Biochemist: The target is an IrrE N-terminal-like domain-containing protein from Weissella, with this sequence: MNDELSELRDYLLNLARRHDIDVEDMLSTTGTHMYVRVFNKIFMNPNETKATYEFGLAHELAHAIYGDPNGEQYYPFSLLFRKTEEKVANKNAIRLISDFVYRDTPLECRNWEHFIDIFNLPSYFEGIVKEIIYD

The starting design is an 87-residue minibinder: SYEFIRELRERSRGLPPEERRAFLEALDRVERDPEVARKLEVLFRLELAISEDALASGALSPEEVEERWVMFMRMLLNVIPSEARKQ

A model of the two together, with the target as the first chain:
């Protein structure tokens, strides 16, 4: 499990580098992950417990790479679907992860419950995870 | 002198004392760095517009808007030192 998540983390950090996105740990111990568009920079909170680090990073990368450049200029990490931009970021994060993790896994071998468990996602992600990983 | 920096100094009363002290020191550095100040002013104006619209429409309560300003200032606590190192 650590090996697979470690490979995913390296993949995501390399993706950030290819897009000239700076990824840096927060100086403050309070707060959450965030992407700040004006500076094209992601701040990660290594003490965040809501989801795994790799999901948080994919979520912020989704804002940076696939987000609307005319949208909000900074994005505190949220698993909630209240704002359209956060829902889209969560969908794109799942897609980014799925493209890498399942690159050699046939559809019939993919498991949405395992995906939710390994990334420590709330159960209300069921629909969006099924939509993406079985597409 | 920058009007948005004066506004942020006043809003910093909403931060815990240690964070406020660090934030005020960070703002002193921004005041001496026009490149960073310009970028931060863009962010400030956008956050102000969002806050004013949210209050006017009732989408957020005054307490929720204050929480957004606290989060904004905590974001700046990370951004300002990070951008200063690029000088």
């Amino acid at each position: 499990m650590n090996d697979e998540l470690s490979e995913l983390r390296d993949y995501l950090l390399n993706l950030a580098r290819r897009h000239d996105i700076d990824v840096e740990d927060m100086l403050s111990t309070t707060g959450t992950h965030m992407y700040v568009r004006v500076f094209n920079k992601i701040f990660m909170n290594p003490n965040e417990t809501k989801a795994t680090y790799e999901f948080g990073l994919a979520h912020e990368l989704a804002h940076a790479i696939y987000g609307d450049p005319n949208g909000e200029q900074y994005y505190p990490f949220s698993l909630l679907f209240r704002k359209t931009e956060e829902k889209v970021a969560n969908k794109n994060a799942i897609r980014l992860i799925s493209d890498f993790v399942y690159r050699d896994t046939p559809l019939e071998c993919r498991n949405w419950e395992h995906f939710i468990d390994i990334f420590n996602l709330p159960s209300y992600f069921e629909g969006i995870v099924k939509e993406i990983i079985y597409d | 002198s920058y009007e948005f920096i004066r506004e942020l100094r006043e809003r910093s009363r909403g931060l815990p004392p240690e964070e406020r002290r660090a934030f005020l020191e960070a703002l002193d550095r921004v005041e001496r760095d026009p490149e960073v100040a310009r970028k931060l002013e863009v962010l400030f104006r956008l956050e102000l517009a969002i806050s004013e619209d949210a209050l006017a429409s009732g989408a957020l309560s005054p307490e929720e808007v204050e929480e957004r300003w606290v989060m904004f200032m905590r974001m700046l606590l990370n951004v300002i030192p990070s951008e200063a190192r690029k000088q």

How does it sit?

Structural biologist: Every structure and outcome here is computed, not measured. Binder helix 3 lies against target V36, V38, F39, Q73 and Y74. Helix 4 covers the target's strand residues M34, V36 and F43, with polar links to E24, K41 and E72.

Biochemist: What does F72Y/S82K/K86N in helix 4 do?

Structural biologist: Binder F72 rests on target Y74, S82 hydrogen-bonds to target E24 and K41 beside F43, and K86 lies near K41. The variant is a poorer predicted binder, with no reliable placement. Lysine at 82 may repel target K41, but the replacements can't be separated.

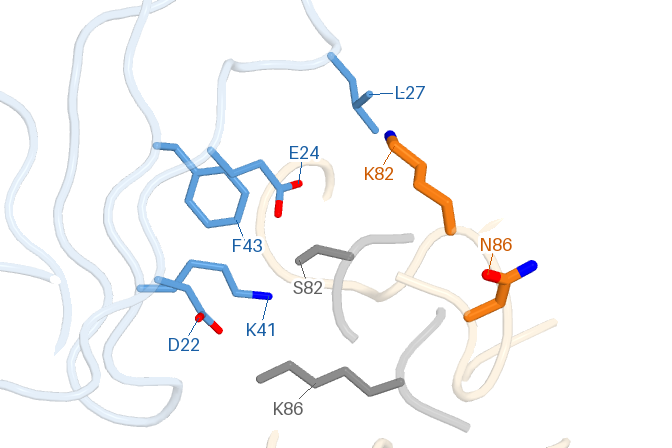
S82K and K86N overlaid on the earlier pose near target E24, K41 and F43, with old side chains gray, new ones orange and target residues blue. Throughout, dashed lines are the polar contacts of just the one model drawn; a bond that most other predictions lack is treated as absent in the text.

Biochemist: And L46K in helix 3?

Structural biologist: The leucine touches target Q73. This is a better predicted binder and becomes the best design so far. Lysine keeps that contact, while binder E47 loses its hydrogen bond to target Y74. A polar tip may suit these polar surroundings, though the contacts don't explain the gain.

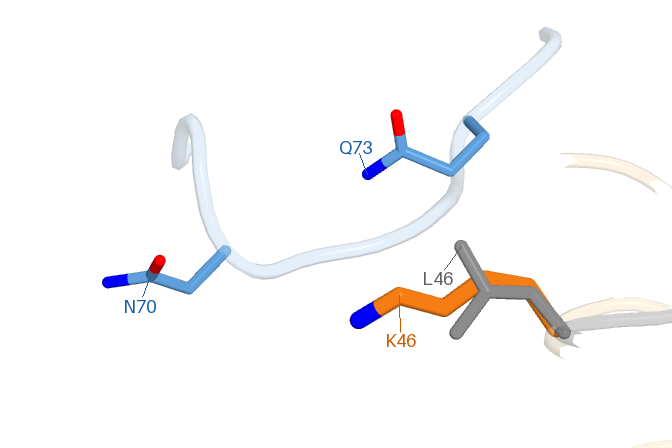
L46K beside target N70 and Q73.

Biochemist: What about its neighbor, E47M?

Structural biologist: The glutamate only grazes target Y74. Predicted binding is about the same, so E47 stays. The binder shifts, bringing methionine and I50 onto target F77 but drawing L43 and K46 off target Q73. The gains and losses may cancel.

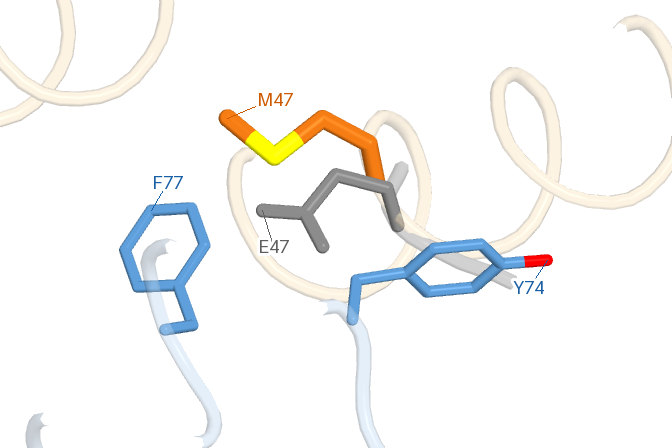
E47M with target Y74 and F77.

Biochemist: How does N78L in helix 4 fare?

Structural biologist: The asparagine lies against target M26 and F43 and hydrogen-bonds to the backbone of L27 and S28. Leucine makes a better predicted binder and is kept. It gives up those bonds but still meets M26 and F43, whose nonpolar side chains probably prefer a hydrocarbon neighbor.

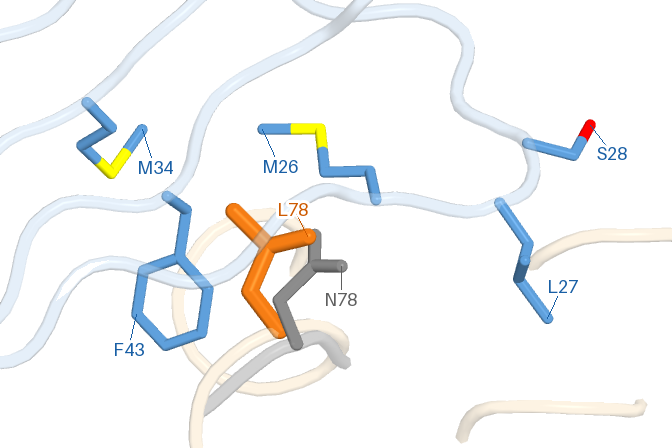
N78L among target M26, L27, S28 and F43.

Biochemist: What happens with E19L/K46V/L78E?

Structural biologist: Binder E19, in helix 2, has no lasting target contact; K46 touches target Q73, and L78 target M26 and F43. The result is a much poorer predicted binder. The pose moves, valine still meets Q73, and glutamate trades F43 for S28. A charge beside that nonpolar patch is a plausible cause, though it isn't isolated.

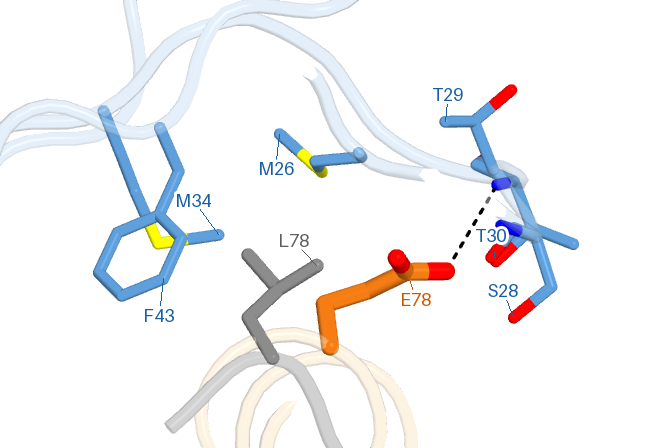
L78E with target M26, S28 and F43.

Biochemist: And M75F/V79I/P81A in helix 4?

Structural biologist: Binder M75 contacts target M34, V36 and Y74, V79 contacts target V36, F39 and F43, and P81 has no steady partner. This much better predicted binder becomes the best design so far. In a shifted pose, phenylalanine reaches target M34, V36, P76 and F77, while isoleucine sits on F39 and F43. Fuller nonpolar packing could help, as could removing a proline from the helix; neither can be credited alone.

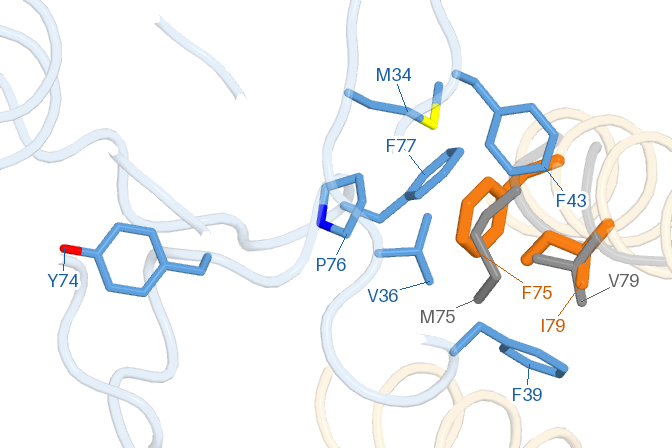
M75F and V79I against target M34, V36, F39, F43, P76 and F77.

Biochemist: What does I79K do?

Structural biologist: The isoleucine nestles against target F39 and F43. Lysine gives a far poorer predicted binder, without a dependable pose. Burying its charge against those rings, near target K41, is probably costly.

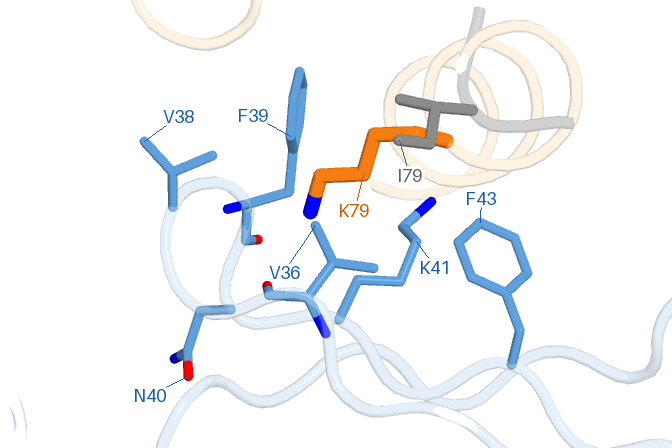
I79K superimposed on the earlier pose near target F39, K41 and F43.

Biochemist: How about V36E/L43M/S82T?

Structural biologist: In helix 3, binder V36 touches target F39, and L43 touches target V36, V38, F39 and Y75. Binder S82 hydrogen-bonds to target E24 and K41. Together the replacements make a much poorer predicted binder. Glutamate leaves F39, methionine loses Y75, and threonine touches E24 and F43 without the hydrogen bonds. Any of these losses could contribute.

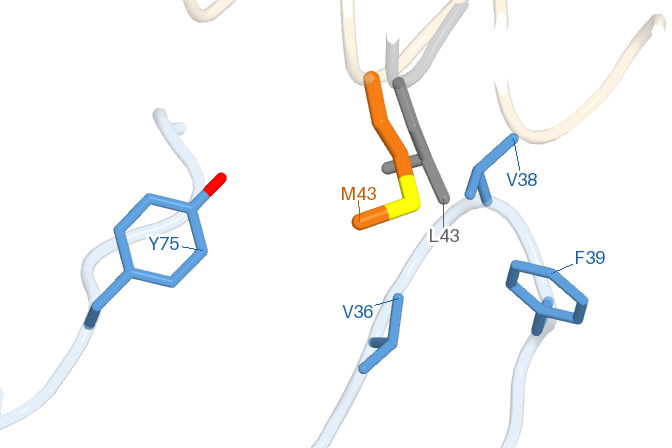
L43M with target V36, V38, F39 and Y75.

Biochemist: And K39W/I50V/E83N?

Structural biologist: Binder K39 lies along target V38 and F39, I50 meets target Y75 and L79, and E83 touches target F39 and forms a salt bridge with K41. This too is a far poorer predicted binder, and its position is uncertain. Crowding by tryptophan or loss of the salt bridge might be responsible.

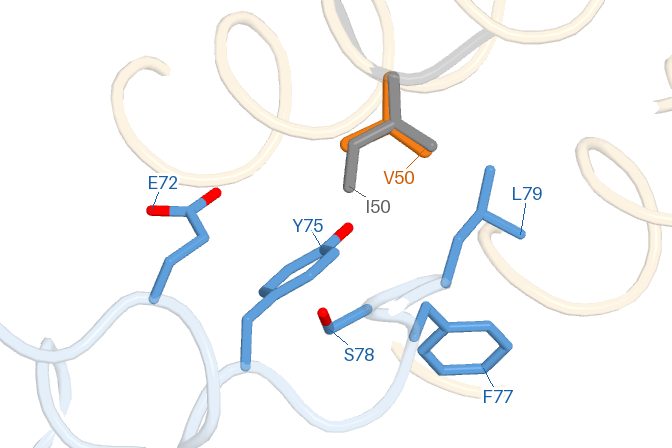
I50V overlaid on the earlier pose near target Y75 and L79.

Biochemist: What comes of V36I/F75V/I79W?

Structural biologist: Binder V36 meets target F39, F75 covers target M34, V36, P76 and F77, and I79 rests on target F39 and F43. The variant is a poorer predicted binder. Residue 36 loses its contact, valine reaches target V36, F39 and F77, and tryptophan keeps only F39. The pose shifts and binder K39 and L40 leave target F39, perhaps displaced by the large ring.

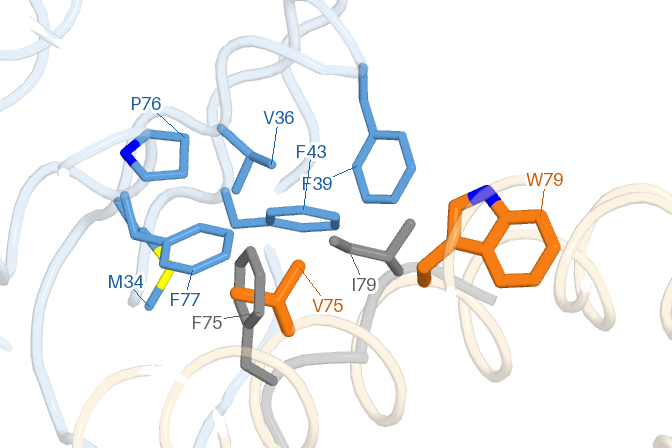
F75V and I79W with target M34, V36, F39, F43 and F77.

Biochemist: What about K39Y/L60I/F75W?

Structural biologist: Binder K39 touches target V38 and F39, the loop residue L60 has no steady partner, and F75 occupies the patch around target M34 and P76. We get a much poorer predicted binder with no trustworthy pose. Either enlarged side chain at the interface might not fit.

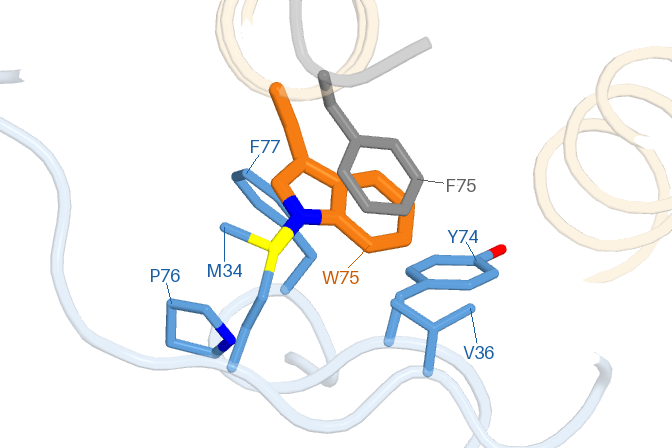
F75W near target M34, V36, P76 and F77.

Biochemist: And L43F by itself?

Structural biologist: The leucine fits among target V36, V38, F39 and Y75. Phenylalanine makes a far poorer predicted binder. It retains only V36, and the binder shifts, with E47 and I50 moving from target Y75 to F77. The rigid ring probably fits this spot badly, despite being nonpolar.

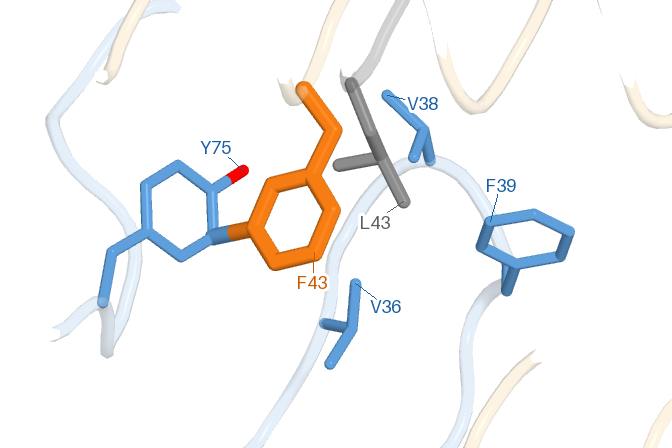
L43F among target V36, V38, F39 and Y75.

Biochemist: What does I79V do?

Structural biologist: The isoleucine contacts target F39 and F43. Predicted binding is essentially unchanged, and I79 stays. Valine reaches both rings too, so either branched side chain seems adequate. That suggests the earlier gain from M75F/V79I/P81A owed more to the other replacements.

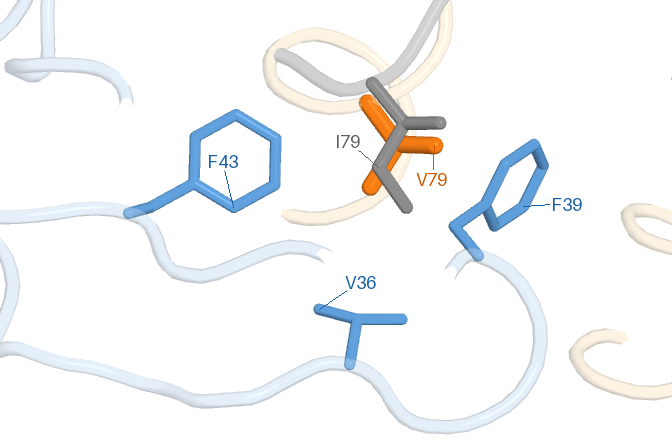
I79V beside target V36, F39 and F43.

Biochemist: How does I50V/L60G/F75A fare?

Structural biologist: Binder I50 touches target Y75 and L79, L60 lacks a steady contact, and F75 covers target M34, V36, P76 and F77. This is a better predicted binder, now the best design so far. The binder settles differently: alanine meets target M34 and Y74, valine meets E72, and glycine remains out of contact. Binder I79 now also reaches target M34 and V36. Smaller side chains may permit this fit, or glycine may ease the loop, but their shares are unknown.

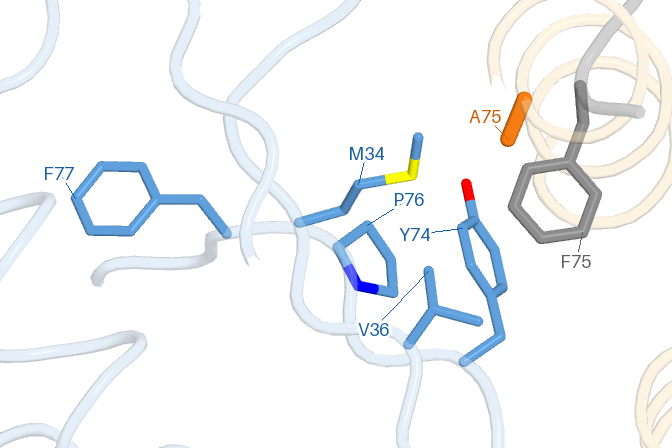
F75A with target M34, V36, Y74, P76 and F77.

Biochemist: And I79A?

Structural biologist: The isoleucine now spans target M34, V36, F39 and F43. Alanine yields a much poorer predicted binder. It touches only F39, so a methyl group is probably too small to fill the space.

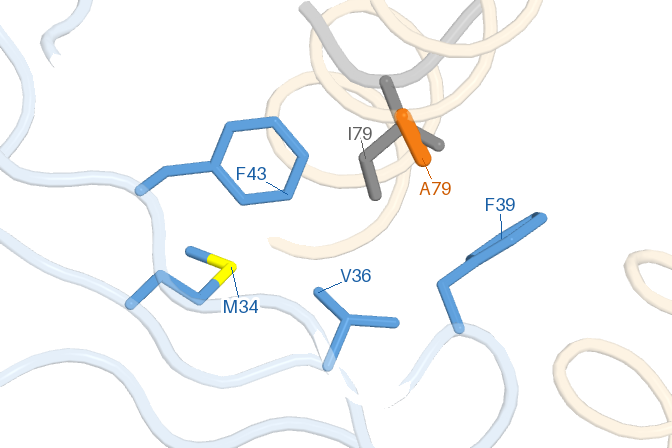
I79A with target M34, V36, F39 and F43.

Biochemist: What about I79W alone?

Structural biologist: It replaces the same isoleucine, seated among target M34, V36, F39 and F43. The variant is a far poorer predicted binder and has no reliable pose. Tryptophan is probably too bulky for a site that accepts isoleucine or valine.

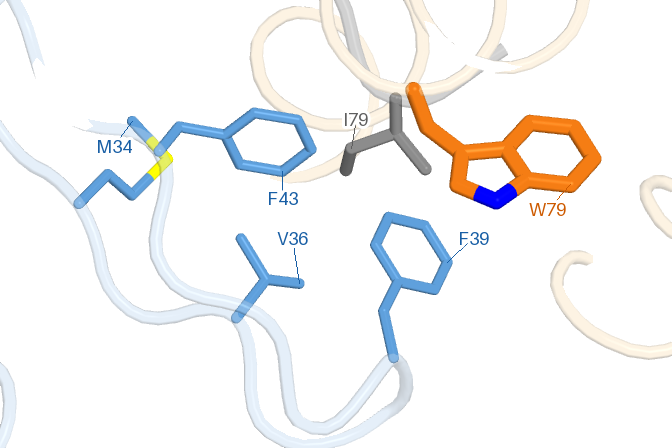
I79W near target M34, V36, F39 and F43.

Biochemist: Which design is best overall?

Structural biologist: The one carrying L46K/I50V/L60G/M75A/N78L/V79I/P81A relative to the start. It is a far better predicted binder than the starting design, with a confidently modelled interface: SYEFIRELRERSRGLPPEERRAFLEALDRVERDPEVARKLEVLFRKELAVSEDALASGAGSPEEVEERWVMFMRALLLIIASEARKQ

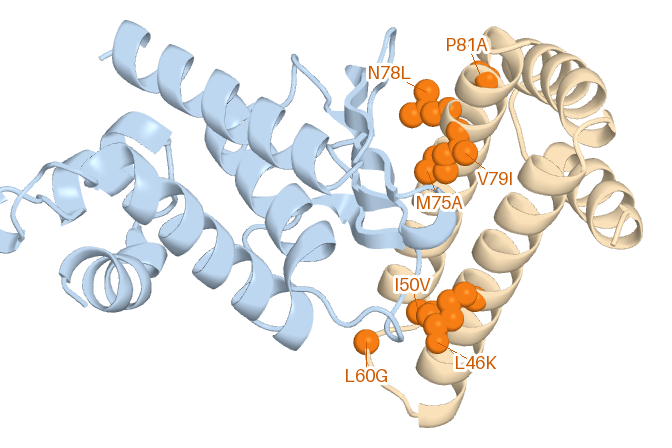
The final complex, with the target pale blue, the binder pale orange and side chains that differ from the start as orange spheres.

Biochemist: So what does this target want from a binder?

Structural biologist: The predictions favor well-fitted nonpolar side chains over target M26, M34, V36, F39 and F43. Binder position 79 is the clearest case: isoleucine, with valine comparable where tried, rather than alanine, tryptophan or lysine. Leucine is preferred to asparagine at 78 and to phenylalanine at 43. Position 75 can hold phenylalanine or alanine, in different poses and with different accompanying replacements.

Around that core, lysine is favored over leucine at 46, beside target E72 and Q73. The final model also pairs binder E64 with target R82, R68 with target E72, R85 with target E24 and K86 with target D22, though none of these salt bridges is tested alone. Binder S82, hydrogen-bonded to target E24 and K41, and K39, lying on target V38 and F39, look worth keeping, although they are only replaced in combinations. Above all, the predictions favor avoiding charge, excess bulk or empty space against the target's nonpolar patch.